Interviewer: The target is a protein phosphatase 2C domain-containing protein from Enterobacterales: MSSYYHFTSQGDRNENLDRFVYLECNGFNVSFIMDGFCNNTLDMHYVDYFVDVVSRGCLMQIDINHACDFVLSVVNAHDGADGKSTLSMVIYDDEVMKYISIGDSRIYFLDNKERTKDDSVAQRLVDSGFSHESSIPRHPYRNRLLKFVSRKSEHQELSFKDRRLNNSEKVVLCTDGFWCHCNDDVIWDMDTESKVSNAFSAVISGMLVPLDNVSVALLSI

The starting binder is a nanobody: EVQLVESGGGLVQPGRSLTLSCAASGFPLGIGSVTWYRQAPGKQRELVAFIRGSVTVYADSVKGRFTISRDNAKNSIYLQMNSLRPEDTALYYCAALSGYYIGPNLSNEYWGQGTQVTVSS

Here is the predicted structure of the unmutated complex.
Amino acid sequence: MSSYYHFTSQGDRNENLDRFVYLECNGFNVSFIMDGFCNNTLDMHYVDYFVDVVSRGCLMQIDINHACDFVLSVVNAHDGADGKSTLSMVIYDDEVMKYISIGDSRIYFLDNKERTKDDSVAQRLVDSGFSHESSIPRHPYRNRLLKFVSRKSEHQELSFKDRRLNNSEKVVLCTDGFWCHCNDDVIWDMDTESKVSNAFSAVISGMLVPLDNVSVALLSI
Amino acid sequence: EVQLVESGGGLVQPGRSLTLSCAASGFPLGIGSVTWYRQAPGKQRELVAFIRGSVTVYADSVKGRFTISRDNAKNSIYLQMNSLRPEDTALYYCAALSGYYIGPNLSNEYWGQGTQVTVSS
């Protein structure tokens, strides 16, 4: 069976709006990370609505395909609380993984050193050849998101992507508070709890600027 | 003081219908999530139906037969149970989470005492 480790810190923010969830469902697992944000103080944030609805709803789905359809229905329900968030989610059984990433939280697939691309202006410039990928953490438009989830967002052609599972796999989920301060070479090697814990501690202790919320998780599939 | 009180259970024949109620005092159900659970003797508790905002979700075993709904004026949640089967026999109870997130462990803040449903010929 799969397992997980996660670490989170509020950093220097007034509240922690990062969320991590791991669920054992009916013959499949669901895990996701969210980076919530809002310009205003709120009594309840969209991330809390999403965690509650998706976590309870996925536990009631009969298989991976129904769970994916349900998640997409929630993203497009135009319901819940105010606020916005990223979403990086994997849903998997013994044979297949389905995944989705909206915004600039990331999924790192350690087995073949692949990661999701950010829905950001900085990533768009890299994809067009105007910037190098290594410049993204310091890019002035890094925080300019092109997609996010919220009560008001619309996504016409949102779908999960497929990935075949041949053997056990290690997957890292993280928010930008983590990957902005941790080289990808370190992330590719974070295949144990101790390595994740050490990298997390290094990010937290390396404080030359005020820290955002910082979150990272390792899934052993 | 917050209280959830279930009612509407009873003994019915297969194929018949019941409506369960979950009435709340001290807590507005309209801003939170409400889950109906059931537990049959010797079995683990299972989720039956869930409502938050406009989202409703049903366990596959009851989908198409059960309907969850909310009446904000009466501060109540209902579970309409149609085409009842002997395997629906269980103690049914509601649980609620307020509008505030209390952690990643799918906690409920408030629990009712339950109402028995028995489906038998």
């Amino acid at each position: 069976m799969s397992s997980y480790y996660h670490f989170t810190s509020q950093g220097d923010r007034n509240e922690n709006l990062d969320r991590f969830v791991y669920l054992e469902c009916n013959g499949f697992n669901v895990s996701f990370i969210m980076d919530g944000f809002c310009n205003n103080t709120l009594d309840m944030h969209y991330v809390d609505y999403f965690v509650d609805v998706v976590s309870r709803g996925c536990l009631m789905q009969i298989d991976i395909n129904h769970a994916c359809d349900f998640v997409l229905s929630v993203v497009n329900a135009h319901d819940g609380a105010d606020g916005k968030s990223t979403l990086s989610m994997v849903i998997y059984d013994d044979e297949v993984m389905k995944y989705i990433s909206i915004g600039d939280s990331r999924i790192y697939f350690l087995d073949n050193k692949e990661r999701t691309k950010d829905d950001s202006v900085a990533q768009r410039l890299v994809d067009s050849g105007f910037s190098h990928e290594s410049s993204i953490p310091r890019h002035p438009y890094r925080n300019r998101l092109l997609k996010f989830v919220s009560r008001k967002s619309e996504h016409q052609e949102l779908s999960f992507k497929d990935r075949r599972l041949n053997n056990s796999e290690k997957v890292v989920l993280c928010t930008d508070g983590f990957w902005c301060h941790c080289n990808d070479d370190v992330i590719w090697d974070m295949d144990t709890e101790s390595k994740v814990s050490n990298a997390f501690s290094a990010v937290i202790s390396g404080m030359l600027v005020p820290l955002d919320n910082v979150s990272v998780a390792l899934l052993s599939i | 003081e917050v209280q959830l009180v279930e009612s509407g259970g009873g003994l019915v024949q297969p194929g018949r219908s019941l409506t369960l109620s979950c009435a709340a005092s001290g807590f507005p159900l309209g801003i939170g999530s409400v889950t109906w659970y059931r537990q049959a003797p010797g079995k683990q508790r299972e989720l039956v139906a869930f409502i938050r905002g406009s989202v409703t979700v049903y366990a596959d075993s009851v989908k198409g037969r059960f309907t969850i709904s909310r009446d904000n004026a009466k501060n109540s949640i209902y579970l309409q149970m149609n085409s009842l089967r002997p395997e629906d026999t269980a103690l049914y109870y509601c649980a609620a989470l307020s509008g505030y997130y209390i952690g990643p462990n799918l906690s409920n803040e408030y629990w009712g005492q339950g109402t028995q449903v028995t489906v038998s010929s």

Where do they meet?

Designer: Mostly along a target helix. Numbering each chain sequentially, binder Arg52 forms a salt bridge with target Asp52, while binder Phe50, Val55 and Val57, also in CDR2, cover a patch that includes target Val53, Met60 and Phe70. CDR3 reaches target Asp48, Val51 and Arg56. All structures and outcomes here come from computed predictions, not from measurements.

Interviewer: What does L106F do in CDR3?

Designer: It is predicted to be tolerated, with no gain. Binder Leu106 rests against target Leu59, whereas phenylalanine finds no lasting partner, so that contact seems dispensable. The starting design remains the parent sequence, on which the next variant is built.

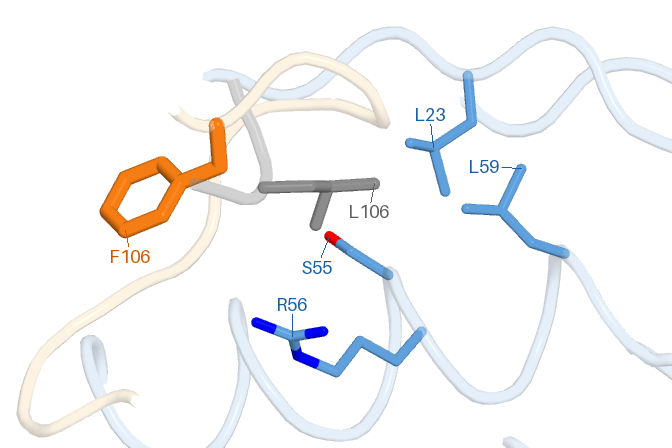
L106F near target Leu23, Ser55, Arg56 and Leu59, with the old side chain gray, the new one orange and target residues blue. Dashes in these pictures mark polar contacts in a single prediction; the description keeps to bonds found in a majority of the models.

Interviewer: And I102T, in the same loop?

Designer: That is predicted to improve binding, and it enters the parent sequence. Neither isoleucine nor the more polar threonine holds a target contact, so the contacts don't explain the gain.

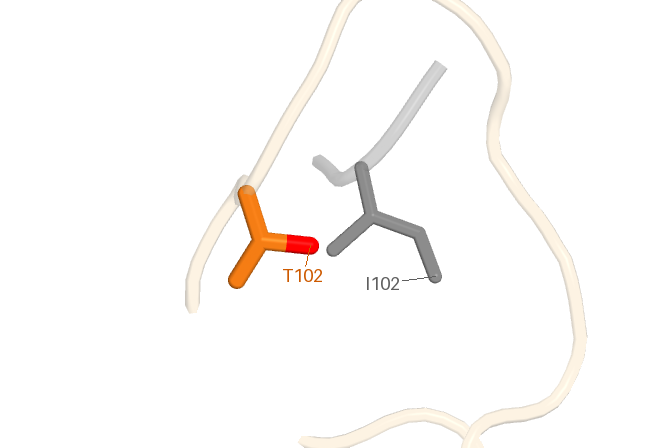
I102T, with no target residue close enough to draw.

Interviewer: What about N108E?

Designer: It is expected to enhance affinity and is kept. Binder Asn108 hydrogen-bonds to target Arg56, and glutamate turns that into a salt bridge. Binder Thr35 also gains a hydrogen bond to that arginine, so the benefit may not come from charge alone.

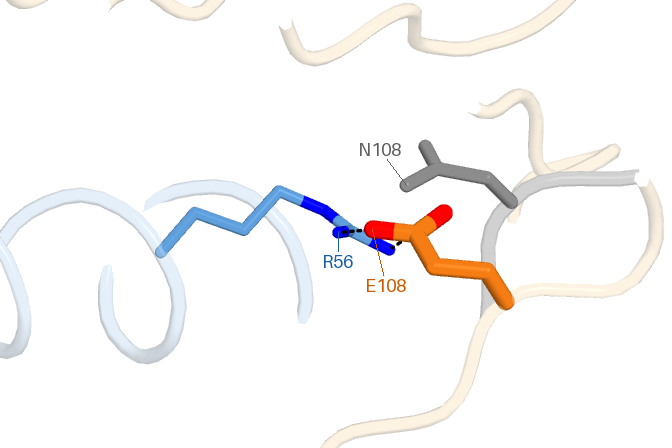
N108E beside target Arg56.

Interviewer: How does R52Q fare in CDR2?

Designer: It is predicted to be severely damaging. Binder Arg52 lies against target Tyr49 and Val53 while pairing with target Asp52. Glutamine is shorter and uncharged, and probably cannot do both jobs. The variant cannot be placed reliably on the target.

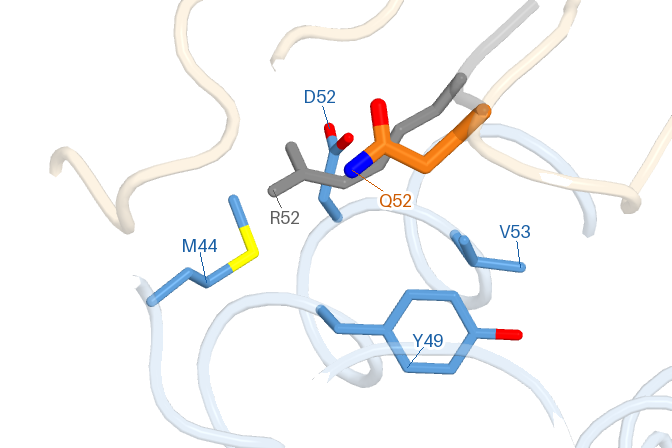
R52Q with target Met44, Tyr49, Asp52 and Val53.

Interviewer: What happens with N105F in CDR3?

Designer: Predicted binding is sharply diminished. In the current parent sequence, binder Asn105 hydrogen-bonds to target Tyr4 and the backbone of target Tyr22, both in strands. A phenyl ring can form neither bond, and neighbouring binder Tyr101 and Pro104 lose their hydrogen bonds to the target backbone too.

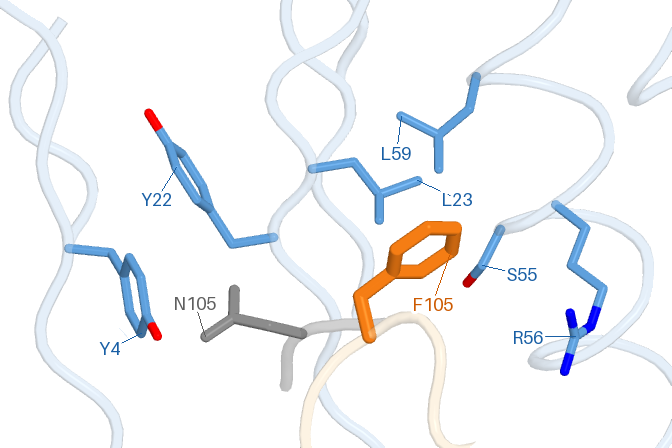
N105F with target Tyr4, Tyr22, Leu23 and Leu59.

Interviewer: And V57E?

Designer: This substitution is expected to reduce affinity greatly. Binder Val57 sits against target Gly57, Met60 and Phe70. Glutamate keeps the latter two and adds a hydrogen bond to target Gln61, but that presumably cannot repay the cost of putting a charge on a nonpolar patch.

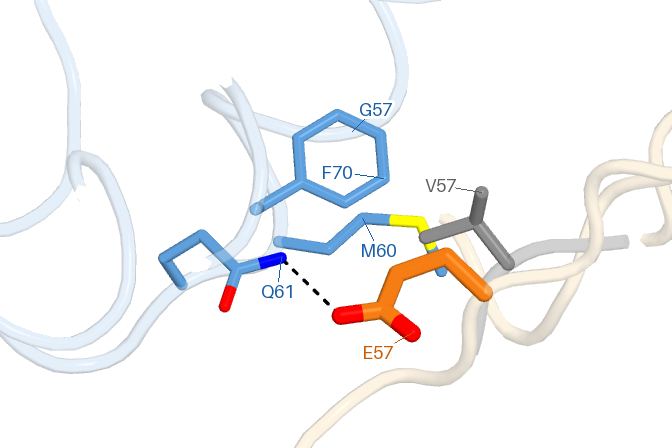
V57E among target Gly57, Met60, Gln61 and Phe70.

Interviewer: What does Y100G do?

Designer: It is predicted to be advantageous and joins I102T and N108E in the parent sequence. Binder Tyr100 touches target Met44 and hydrogen-bonds to the backbone of target Asp43. Glycine gives up both contacts, while binder Leu97 comes to rest on target Asp52. Removing the ring may let CDR3 settle better.

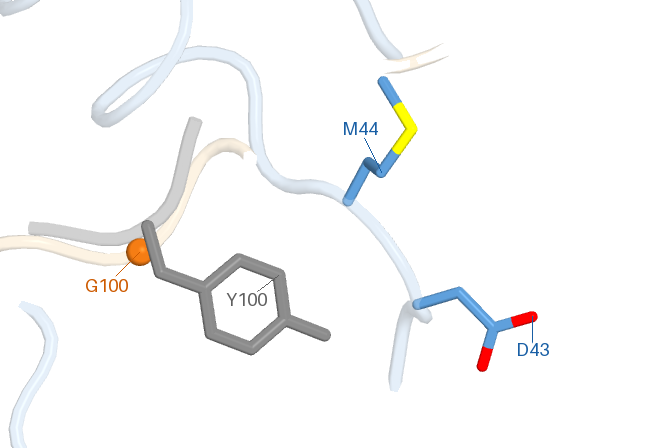
Y100G near target Asp43 and Met44.

Interviewer: How about E109D?

Designer: It is predicted to impair binding badly. Neither acid keeps a target contact, so there is no direct explanation. Binder Tyr101 does lose its hold on target Phe20, which suggests that the shorter side chain disturbs the loop.

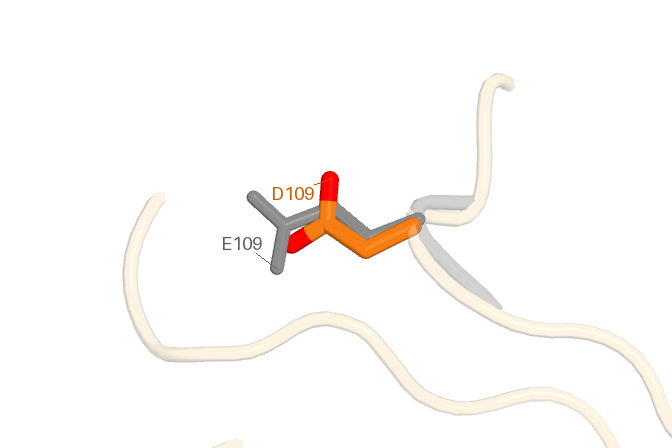
E109D, with the old binder overlaid on the new pose and no target residue within drawing range.

Interviewer: What follows from Y101L?

Designer: A large reduction in affinity is expected. Binder Tyr101 nestles against target Arg19, Phe20 and Val51 and hydrogen-bonds to the Phe20 backbone. Leucine, lacking both ring and hydroxyl, only grazes target Val51. Being hydrophobic is apparently not enough here.

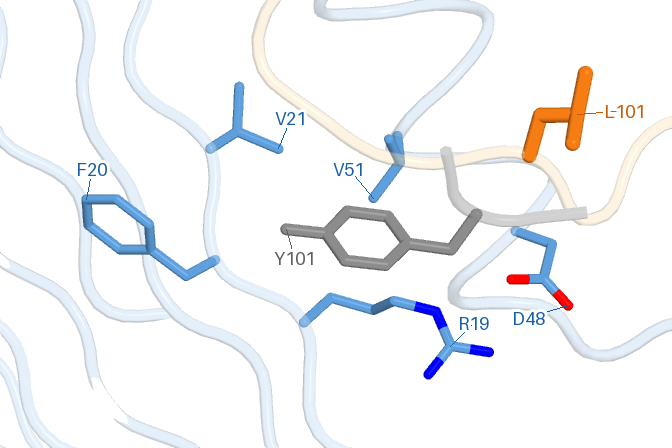
Y101L with target Arg19, Phe20, Val21, Asp48 and Val51.

Interviewer: And E108N, which restores the starting residue?

Designer: It is predicted to be harmless, and the parent sequence keeps glutamate. The salt bridge to target Arg56 becomes a hydrogen bond again. Glutamate's earlier advantage may therefore depend on the rest of the loop, which now carries Gly100.

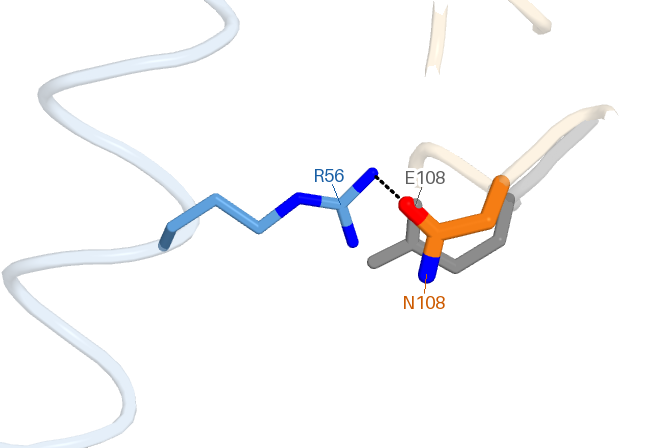
E108N beside target Arg56.

Interviewer: What about L97S?

Designer: Predicted binding is essentially unchanged, and leucine stays. Serine gives up leucine's contact with target Asp52 and just brushes target Arg56. Binder Ser33 and Leu47 gain contacts with that arginine, perhaps compensating.

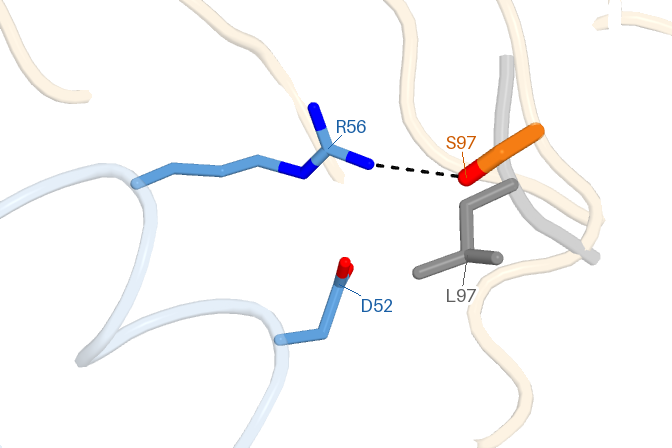
L97S near target Asp52 and Arg56.

Interviewer: How does Y101G compare with the parent sequence?

Designer: It is predicted to be very harmful. Glycine loses the tyrosine's contacts with target Arg19, Phe20 and Val51 and scarcely reaches target Asp48. Together with the leucine variant, this points to a need for tyrosine's reach and perhaps its hydrogen bond.

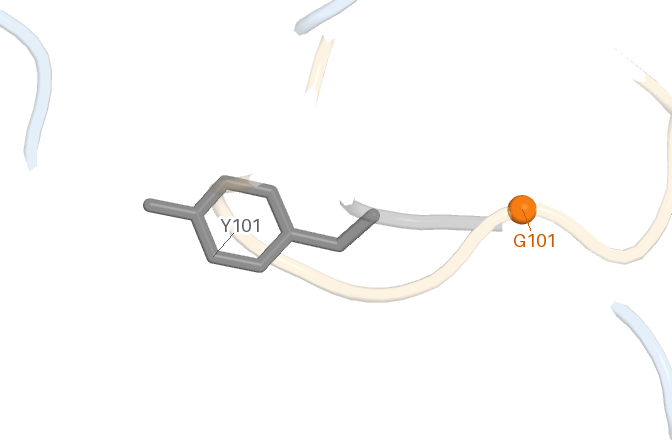
Y101G, with the old binder overlaid on the new pose and no target residue near enough to show.

Interviewer: And P104Y?

Designer: This variant is predicted to diminish binding steeply. Binder Pro104 fits against target Tyr4 and Phe20 and shares a backbone-to-backbone hydrogen bond with target Tyr22. Tyrosine instead touches and hydrogen-bonds to target His6, apparently a poor exchange for that close fit along the strand.

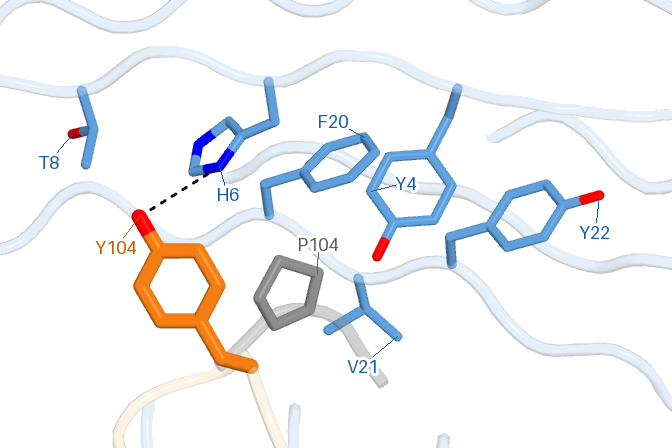
P104Y with target Tyr4, His6, Phe20 and Tyr22.

Interviewer: What does L106W do?

Designer: It is expected to reduce affinity. Binder Leu106 now lies on target Ser55 and Arg56. Tryptophan keeps those, adds target Val51 and Asp52, and hydrogen-bonds to Asp52 and, through its backbone, Arg56. The extra contacts don't explain the decline, though the large ring might crowd the site.

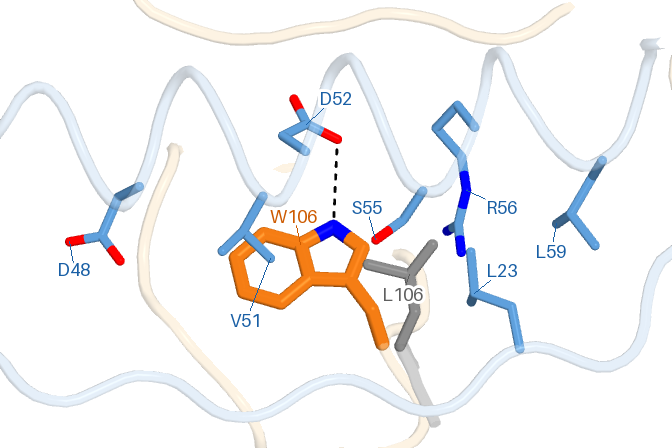
L106W with target Val51, Asp52, Ser55 and Arg56.

Interviewer: And L106K?

Designer: That is predicted to be highly damaging. Lysine loses the contacts with target Ser55 and Arg56, the binder shifts, and binder Tyr101 parts from target Phe20. Repulsion from the arginine is plausible. Since phenylalanine is tolerated in the starting design, a nonpolar residue smaller than tryptophan seems to suit this position.

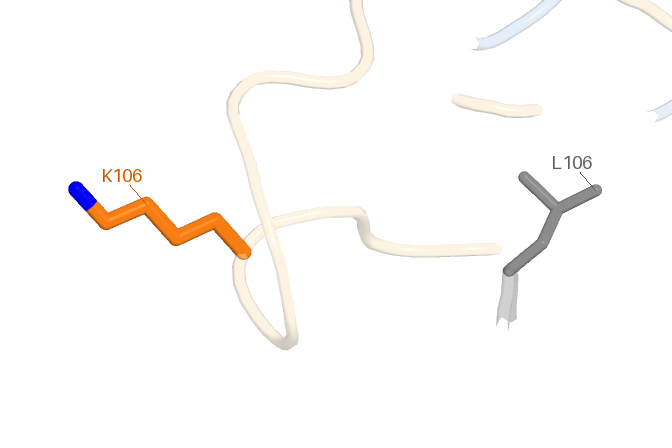
L106K, with the old binder overlaid on the new pose and no target residue within drawing range.

Interviewer: What happens with V55G in CDR2?

Designer: Predicted binding is severely impaired. Binder Val55 leans on target Val53, and with glycine no dependable arrangement of the complex emerges. The branched side chain may both cover that nonpolar spot and stiffen CDR2.

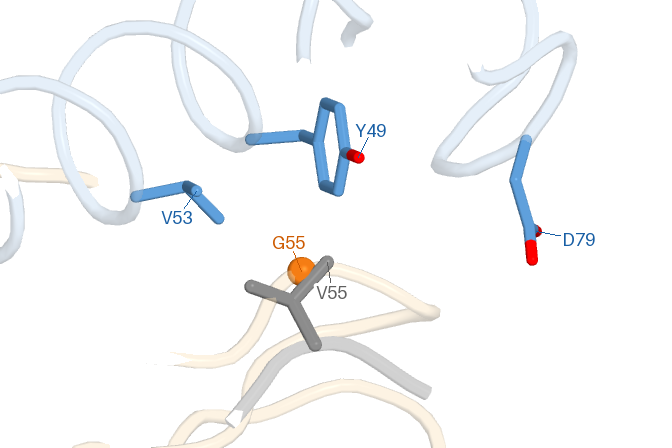
V55G near target Tyr49, Val53 and Asp79.

Interviewer: How about P104G?

Designer: It is predicted to be very harmful. Glycine retains none of proline's contacts with target Tyr4, Phe20 and Tyr22. With both a larger and a smaller replacement faring badly, proline's compact, rigid ring probably holds the loop against the strand.

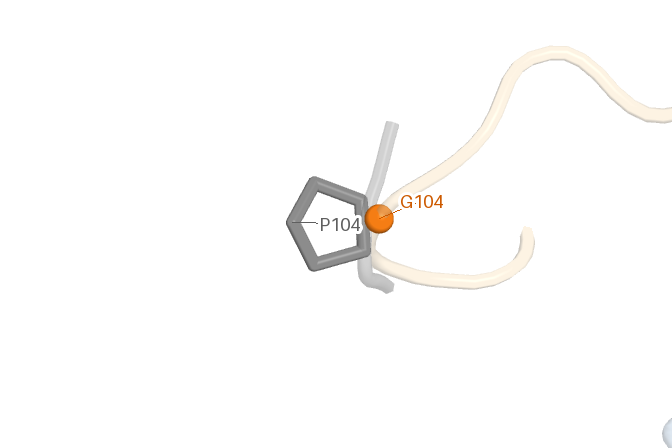
P104G, with the old binder overlaid on the new pose and no target residue close enough to draw.

Interviewer: Which design comes out best overall?

Designer: The one carrying I102T, N108E and Y100G, which together are predicted to boost binding greatly over the start, with a confidently modelled interface: EVQLVESGGGLVQPGRSLTLSCAASGFPLGIGSVTWYRQAPGKQRELVAFIRGSVTVYADSVKGRFTISRDNAKNSIYLQMNSLRPEDTALYYCAALSGGYTGPNLSEEYWGQGTQVTVSS

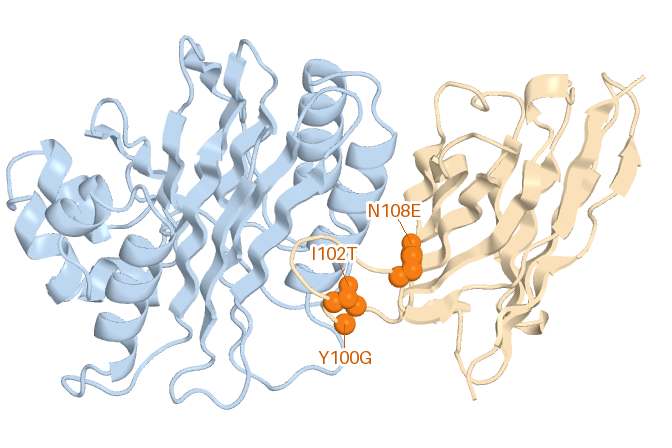
The final complex, with the target pale blue, the binder pale orange and the substituted side chains as orange spheres.

Interviewer: So what does this target want from a binder?

Designer: The predictions favor two anchors. In CDR2, they favor a long, positive Arg52 facing target Asp52, with nonpolar Val55 and Val57 over target Val53, Met60 and Phe70. In CDR3, they favor aromatic Tyr101, rigid Pro104 and polar Asn105, which hydrogen-bond to the target backbone at Phe20 and Tyr22.

Around those anchors, the preferred binder has Gly100, Thr102, Glu109, a moderately sized hydrophobic residue at 106, and glutamate or asparagine at 108 to meet target Arg56. The predictions argue against shrinking the anchor residues or shortening Glu109, against aromatic rings at binder positions 104 and 105, and against glutamate at 57 or lysine or tryptophan at 106.